Engineer: The target is a terminase from Bacilli, possibly just one domain: MPKETRNVRKQRLKNDLTAQLKRDGKLQSYWNDLVNDYLTFWEIKEKLKIDIERNGAMVIIKNGSQVFRKRNDAVVEMPKISKRMTDILEVLDIKSTIPDGDDEDDDY

The starting design is an 85-residue minibinder: MRLIRFPVYRFDDDDPDLDNALVILIFENDDGSDDTFFLFLFRGDDIQLLVMRDGSDDVQEIPLSRREQRRIRRRLLRRARRAAR

Co-folded model of the target and the binder:
Amino acid sequence: MPKETRNVRKQRLKNDLTAQLKRDGKLQSYWNDLVNDYLTFWEIKEKLKIDIERNGAMVIIKNGSQVFRKRNDAVVEMPKISKRMTDILEVLDIKSTIPDGDDEDDDY
Amino acid sequence: MRLIRFPVYRFDDDDPDLDNALVILIFENDDGSDDTFFLFLFRGDDIQLLVMRDGSDDVQEIPLSRREQRRIRRRLLRRARRAAR
């Protein structure tokens, strides 16, 4: 199965969010501005995701003959971007719930 | 501390077992201080745990035994499957 490009996935996400806004009667332009903000963060998140997959959580820095490890900056930004995205979804009134209690009996 | 967000990012489109994924737990602290992020990077059988605070550039890697990694995978996979419903 061929993979969709990032642009195709972004457009599908935009269409899905816009359709949800229409169903909810949210027709004013500032709702669309929020969708565009979400898509901007989504694209940033996709780039950070690729960076982390490629480079891992730590990167190797060479300075002459010295080799040392430091954190991948994408790791620092990824959770921050993730939080901004879920904050926007909450404002758009798109339900995103954390499962609670159902599988919390891991008492090891 | 309270879990408020649980994003799951799969590097492969079809990865129901989280073999190649990044899972983030975002905790709100009781005293209102900056959120705490736990990042679990899944690469095959290996799991790296990184801990950081919102607003900080400091990231601490927490070493995990093989037993701890198995326990974490089972718990996080169960939670991720529930969240997908």

Where does it sit?

Analyst: Its sheet lies against the target's helices, around Lys49, Ile52, Met78 and Pro79. The structures and all effects on binding are computed predictions, not measurements.

Engineer: What about a binder with valine in place of Ile4, and methionine in place of both Phe11 and Leu41?

Analyst: Predicted affinity is about unchanged, so the starting design remains the incumbent. Met11, in a loop, keeps phenylalanine's packing on target Lys49 and Glu53, trading Ile52 for Ile50. Met41 retains target Ile52 and Gly56 but loses Ala57, and position 4 makes little contact either way. These greasy side chains seem interchangeable here.

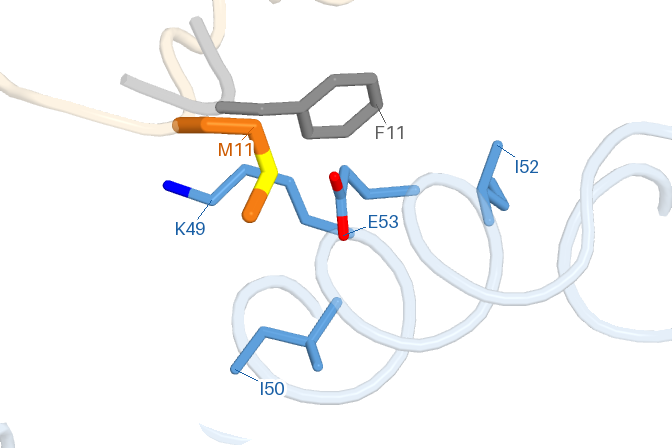
Methionine (orange) in place of Phe11 (gray), with target Lys49, Ile50, Ile52 and Glu53 (blue). Throughout, dashed lines are the polar contacts of just the one model drawn; the text goes by what most predictions agree on, which may be fewer bonds.

Engineer: Tyrosine in place of Arg82, in the helix?

Analyst: It is predicted to be neutral and is not kept. Arginine only grazes target Asp102, and tyrosine finds no lasting partner.

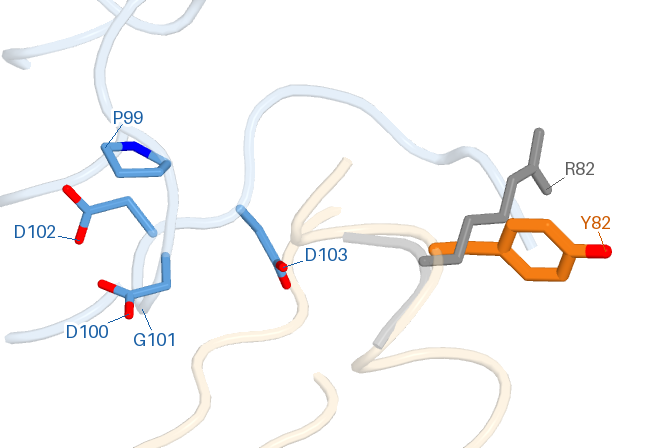
Tyrosine in place of Arg82, with target Pro99 through Asp103.

Engineer: Asparagine in place of Arg85, at the chain's end?

Analyst: The score hardly moves, and the incumbent stays. Only a glancing contact with target Asp102 disappears, so this charge probably contributes little.

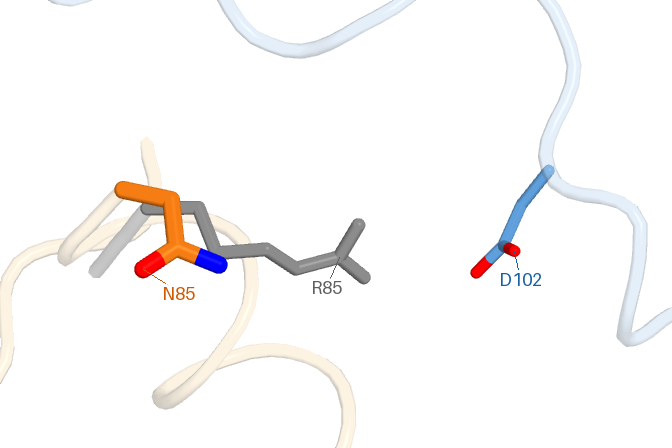
Asparagine in place of Arg85, with target Asp102.

Engineer: Arginine in place of Leu49, on the fourth strand?

Analyst: Predicted affinity increases, making this mutant the incumbent. Leucine has no steady partner, whereas arginine packs on target Tyr108 and hydrogen-bonds to its backbone. Binder Leu25, Phe38 and Phe40 now meet that tyrosine too. The long, positive side chain plausibly anchors the end of the target's acidic tail against these hydrophobic residues.

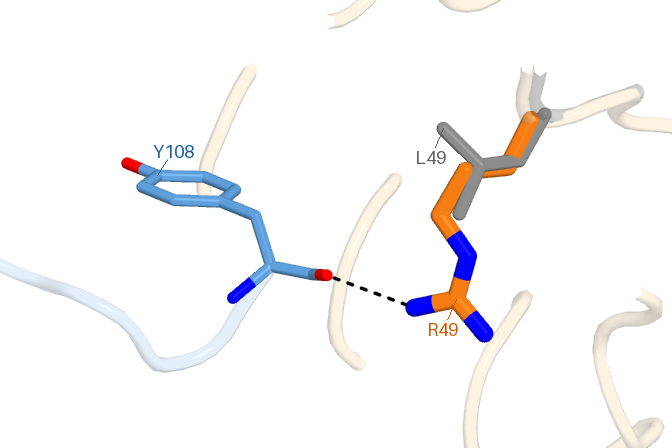
Arginine in place of Leu49, with target Tyr108.

Engineer: Leucine in place of Pro7, on the first strand?

Analyst: This mutant is predicted to bind better and takes over. Proline brushes target Ser82, leucine brushes Ser82 and Thr86, and binder Arg79 gains a hydrogen bond to the backbone of target Asp100. Those light contacts explain little; restoring the backbone NH that proline lacks may steady the strand.

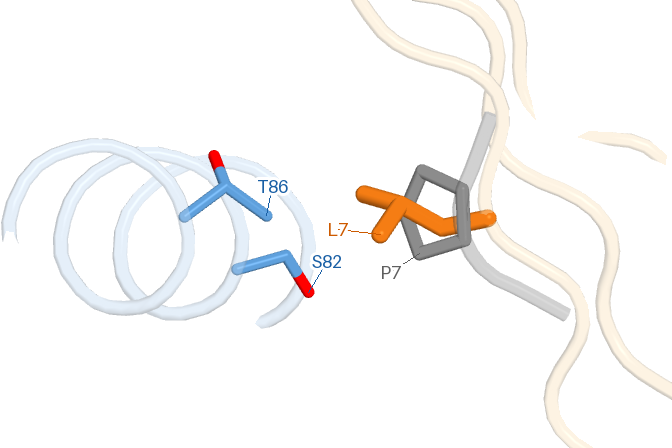
Leucine in place of Pro7, with target Ser82 and Thr86.

Engineer: Glutamate in place of Phe11, isoleucine in place of Phe27 and valine in place of Asp57?

Analyst: It is far less likely to bind, by the model, and is dropped. No reliable placement emerges. In the incumbent, Phe11 covers target Lys49, Ile52 and Glu53, Phe27 meets Tyr108, and Asp57 forms a salt bridge with Lys80. Glutamate beside target Glu53 could be repelled, but any of the mutations may be responsible.

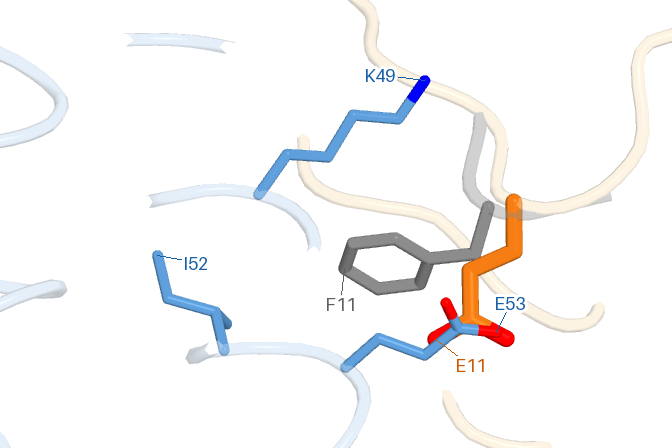
Glutamate in place of Phe11, overlaid on the earlier pose, with target Lys49, Ile52 and Glu53.

Engineer: Arginine in place of Glu68, in the helix?

Analyst: The model sees essentially no difference, so the incumbent stands. Glutamate has no stable contact, and arginine merely skims target Asp107 and Tyr108, while binder Arg71 loses its hydrogen bond to Asp107's backbone. Positive charge near the tail seems insufficient in itself.

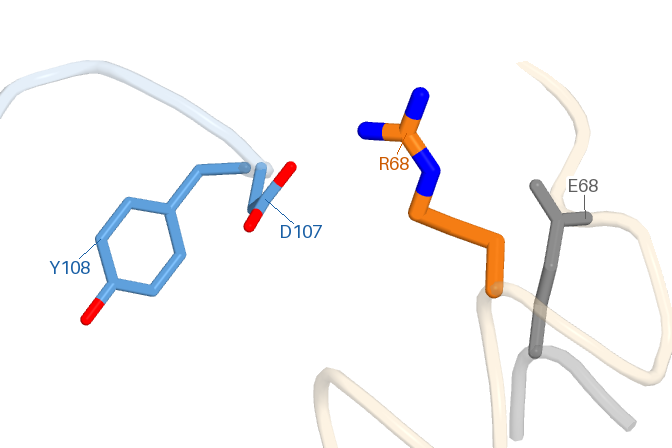
Arginine in place of Glu68, with target Asp107 and Tyr108.

Engineer: Histidine in place of Arg5, glutamate in place of Asp17 and glutamine in place of Leu39?

Analyst: The mutant is superior by the score and becomes the incumbent. His5 gives up arginine's salt bridges to target Asp87 and Glu90, but hydrogen-bonds to Glu90 and packs on Thr86, Lys95 and Thr97. Gln39, on the third strand, keeps leucine's contact with target Pro79 and adds a hydrogen bond to Val75's backbone. Position 17 stays clear of the target. Binder Arg2 and Leu3 also engage target Ile98. Either new hydrogen bond could help, but no mutation can take individual credit.

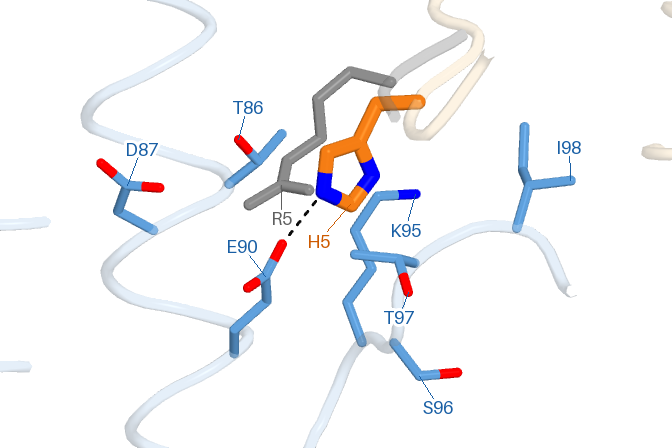
Histidine in place of Arg5, with target Thr86, Asp87, Glu90 and Lys95 through Ile98.

Engineer: Tryptophan in place of Tyr9, on the first strand?

Analyst: Predicted binding holds level, so tyrosine stays. Both rings pack on target Lys45, Lys49 and Met78 and hydrogen-bond to Ser82. Tryptophan also reaches Met85, without evident benefit.

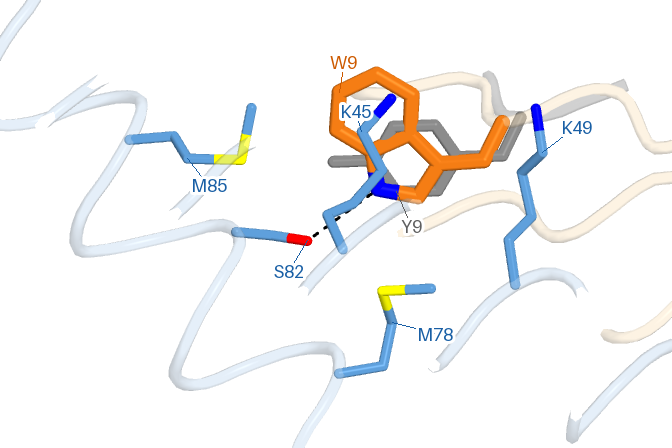
Tryptophan in place of Tyr9, with target Lys45, Lys49, Met78, Ser82 and Met85.

Engineer: Arginine in place of Ile4, glutamine in place of Asp13 and glutamate in place of Phe37?

Analyst: Predicted affinity decreases sharply, and the mutant is discarded. The binder shifts, and Arg4 loses isoleucine's packing on target Thr97 and backbone pairing with Ile98. Glu37 forms a salt bridge with target Arg71, abandoning phenylalanine's place on Pro79, Lys80 and Lys83. Gln13 reaches target Glu4 and Arg9, where aspartate only grazed Lys3. These new contacts apparently cannot replace the lost packing, though blame cannot be divided.

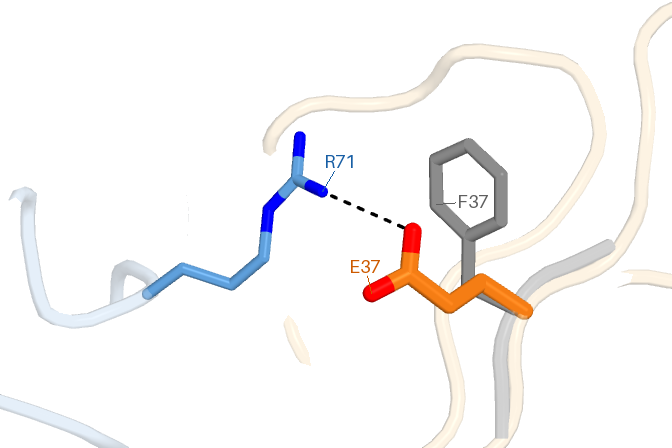
Glutamate in place of Phe37, with the old binder overlaid on the new pose and target Arg71.

Engineer: Asparagine in place of Phe11?

Analyst: That is predicted to be deleterious, so phenylalanine stays. Asparagine touches target Glu53 but loses Lys49 and Ile52, and the binder's first strand loses contacts with the tail. Since methionine is tolerated in the earlier combination, nonpolar bulk seems to matter more than a ring.

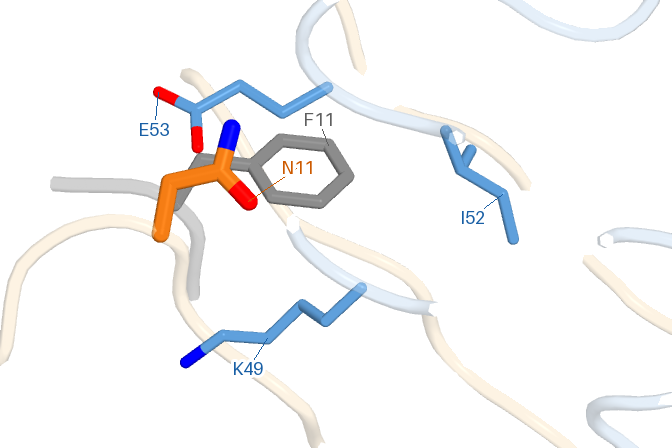
Asparagine in place of Phe11, with target Lys49, Ile52 and Glu53.

Engineer: Phenylalanine in place of Tyr9?

Analyst: It is predicted to bind worse and is set aside. The ring still meets target Lys45 and Met78, but the Lys49 packing and Ser82 hydrogen bond vanish, along with some first-strand contacts to the tail. Tyrosine and tryptophan can both donate that bond, which may explain their advantage.

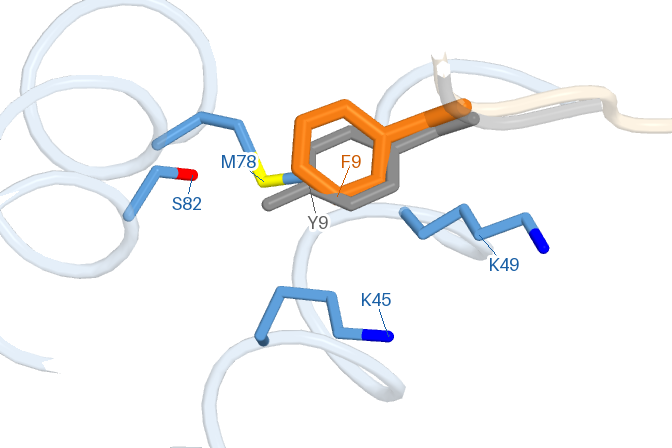
Phenylalanine in place of Tyr9, with target Lys45, Lys49, Met78 and Ser82.

Engineer: Lysine in place of Tyr9, histidine in place of Arg10 and glutamine in place of Leu76?

Analyst: This mutant is far inferior by the score and is not kept. It docks differently, with Lys9 holding none of tyrosine's contacts and Gln76 losing leucine's packing on target Tyr108. Position 10 trades a backbone hydrogen bond with target Lys49 for contacts with Pro79, Ser82 and Lys83. Lysine may be unwelcome beside the target's lysines, but its effect is not isolated.

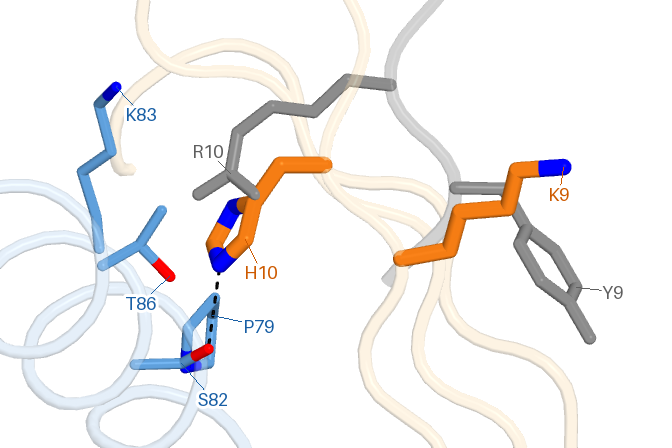
Histidine in place of Arg10 and lysine in place of Tyr9, with the old binder overlaid on the new pose and target Pro79, Ser82, Lys83 and Thr86.

Engineer: Glutamate in place of Ile4, glutamine in place of His5 and leucine in place of Arg49?

Analyst: By the model it is less likely to bind, so the incumbent remains. Glu4 leaves target Thr97 and Ile98 for a salt bridge with Lys83, close to the like charges of Asp87 and Glu90. Gln5 retains only target Thr86, and Leu49 releases Tyr108. That reversal undoes an earlier gain and probably contributes, though the other mutations may too.

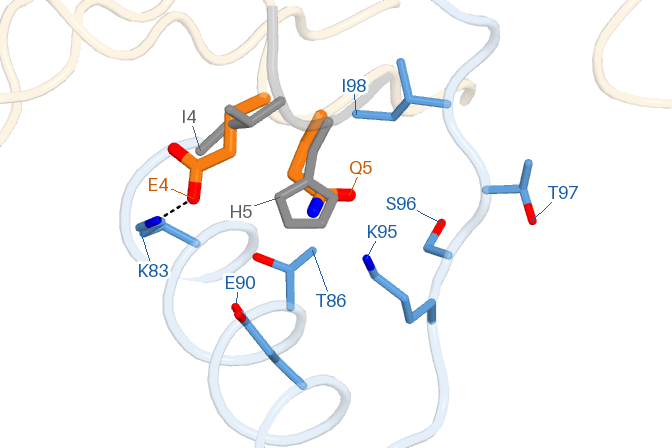
Glutamine in place of His5 and glutamate in place of Ile4, with target Lys83, Thr86, Glu90 and Lys95 through Ile98.

Engineer: Glycine in place of Ile24, on the second strand?

Analyst: Predicted affinity decreases greatly, and isoleucine stays. It packs on target Met78 and Pro79, which glycine cannot reach, and first-strand contacts with the tail go too. Removing the side chain probably hollows out the interface and may loosen the sheet.

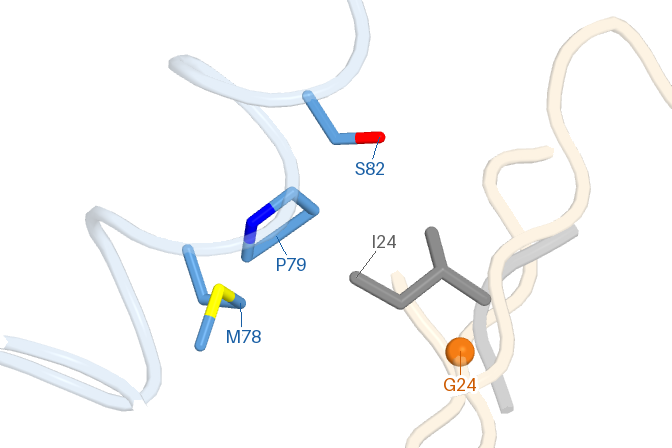
Glycine in place of Ile24, with target Met78, Pro79 and Ser82.

Engineer: Phenylalanine in place of Leu50, on the fourth strand?

Analyst: The mutation is predicted to be deleterious and is dropped. Both side chains pack on target Ala57 and Val75, so local contacts don't explain it. Binder Arg2 and Ile4 lose their hydrogen bonds to target Ile98, perhaps an indirect effect of the larger ring.

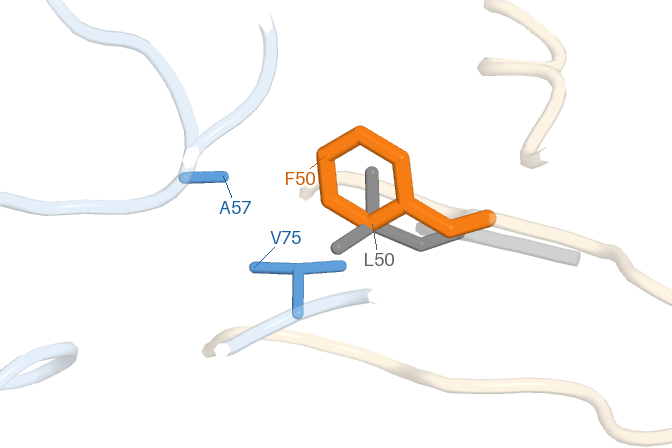
Phenylalanine in place of Leu50, with target Ala57 and Val75.

Engineer: Which design comes out best overall?

Analyst: The one carrying His5, Leu7, Glu17, Gln39 and Arg49. It is predicted to bind far better than the start, with a confidently modelled interface: MRLIHFLVYRFDDDDPELDNALVILIFENDDGSDDTFFQFLFRGDDIQRLVMRDGSDDVQEIPLSRREQRRIRRRLLRRARRAAR

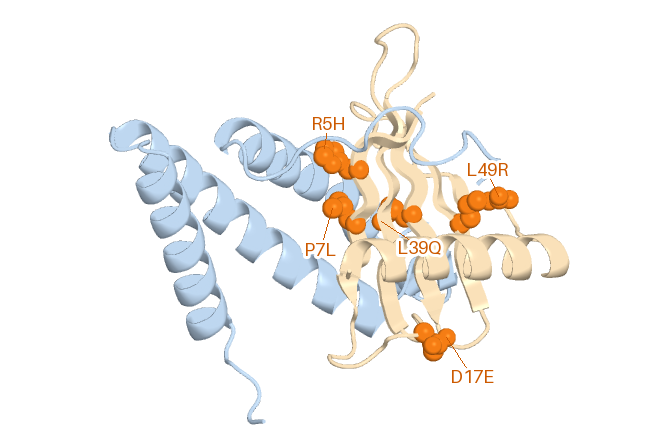
The final complex, with the target pale blue, the binder pale orange and the changed side chains as orange spheres.

Engineer: What does this target want from a binder?

Analyst: On its helices, the predictions favor nonpolar bulk at binder position 11, isoleucine at 24 against target Met78 and Pro79, and an aromatic hydrogen-bond donor at 9 facing target Ser82. They prefer leucine to proline at 7 and to phenylalanine at 50. For the tail, they favor binder Arg49 holding target Tyr108, alongside Leu25, Phe38 and Phe40. Binder Ile4, His5, Phe37 and Gln39 also carry the interface, though their support comes only from combined mutations.

The predictions argue against shrinking the hydrophobic anchors or making them polar, and against disturbing the first strand's pairing with target Ile98, which many poorer mutants lose. Changes at binder positions 68, 82 and 85, which only skirt the tail, offer no predicted gain.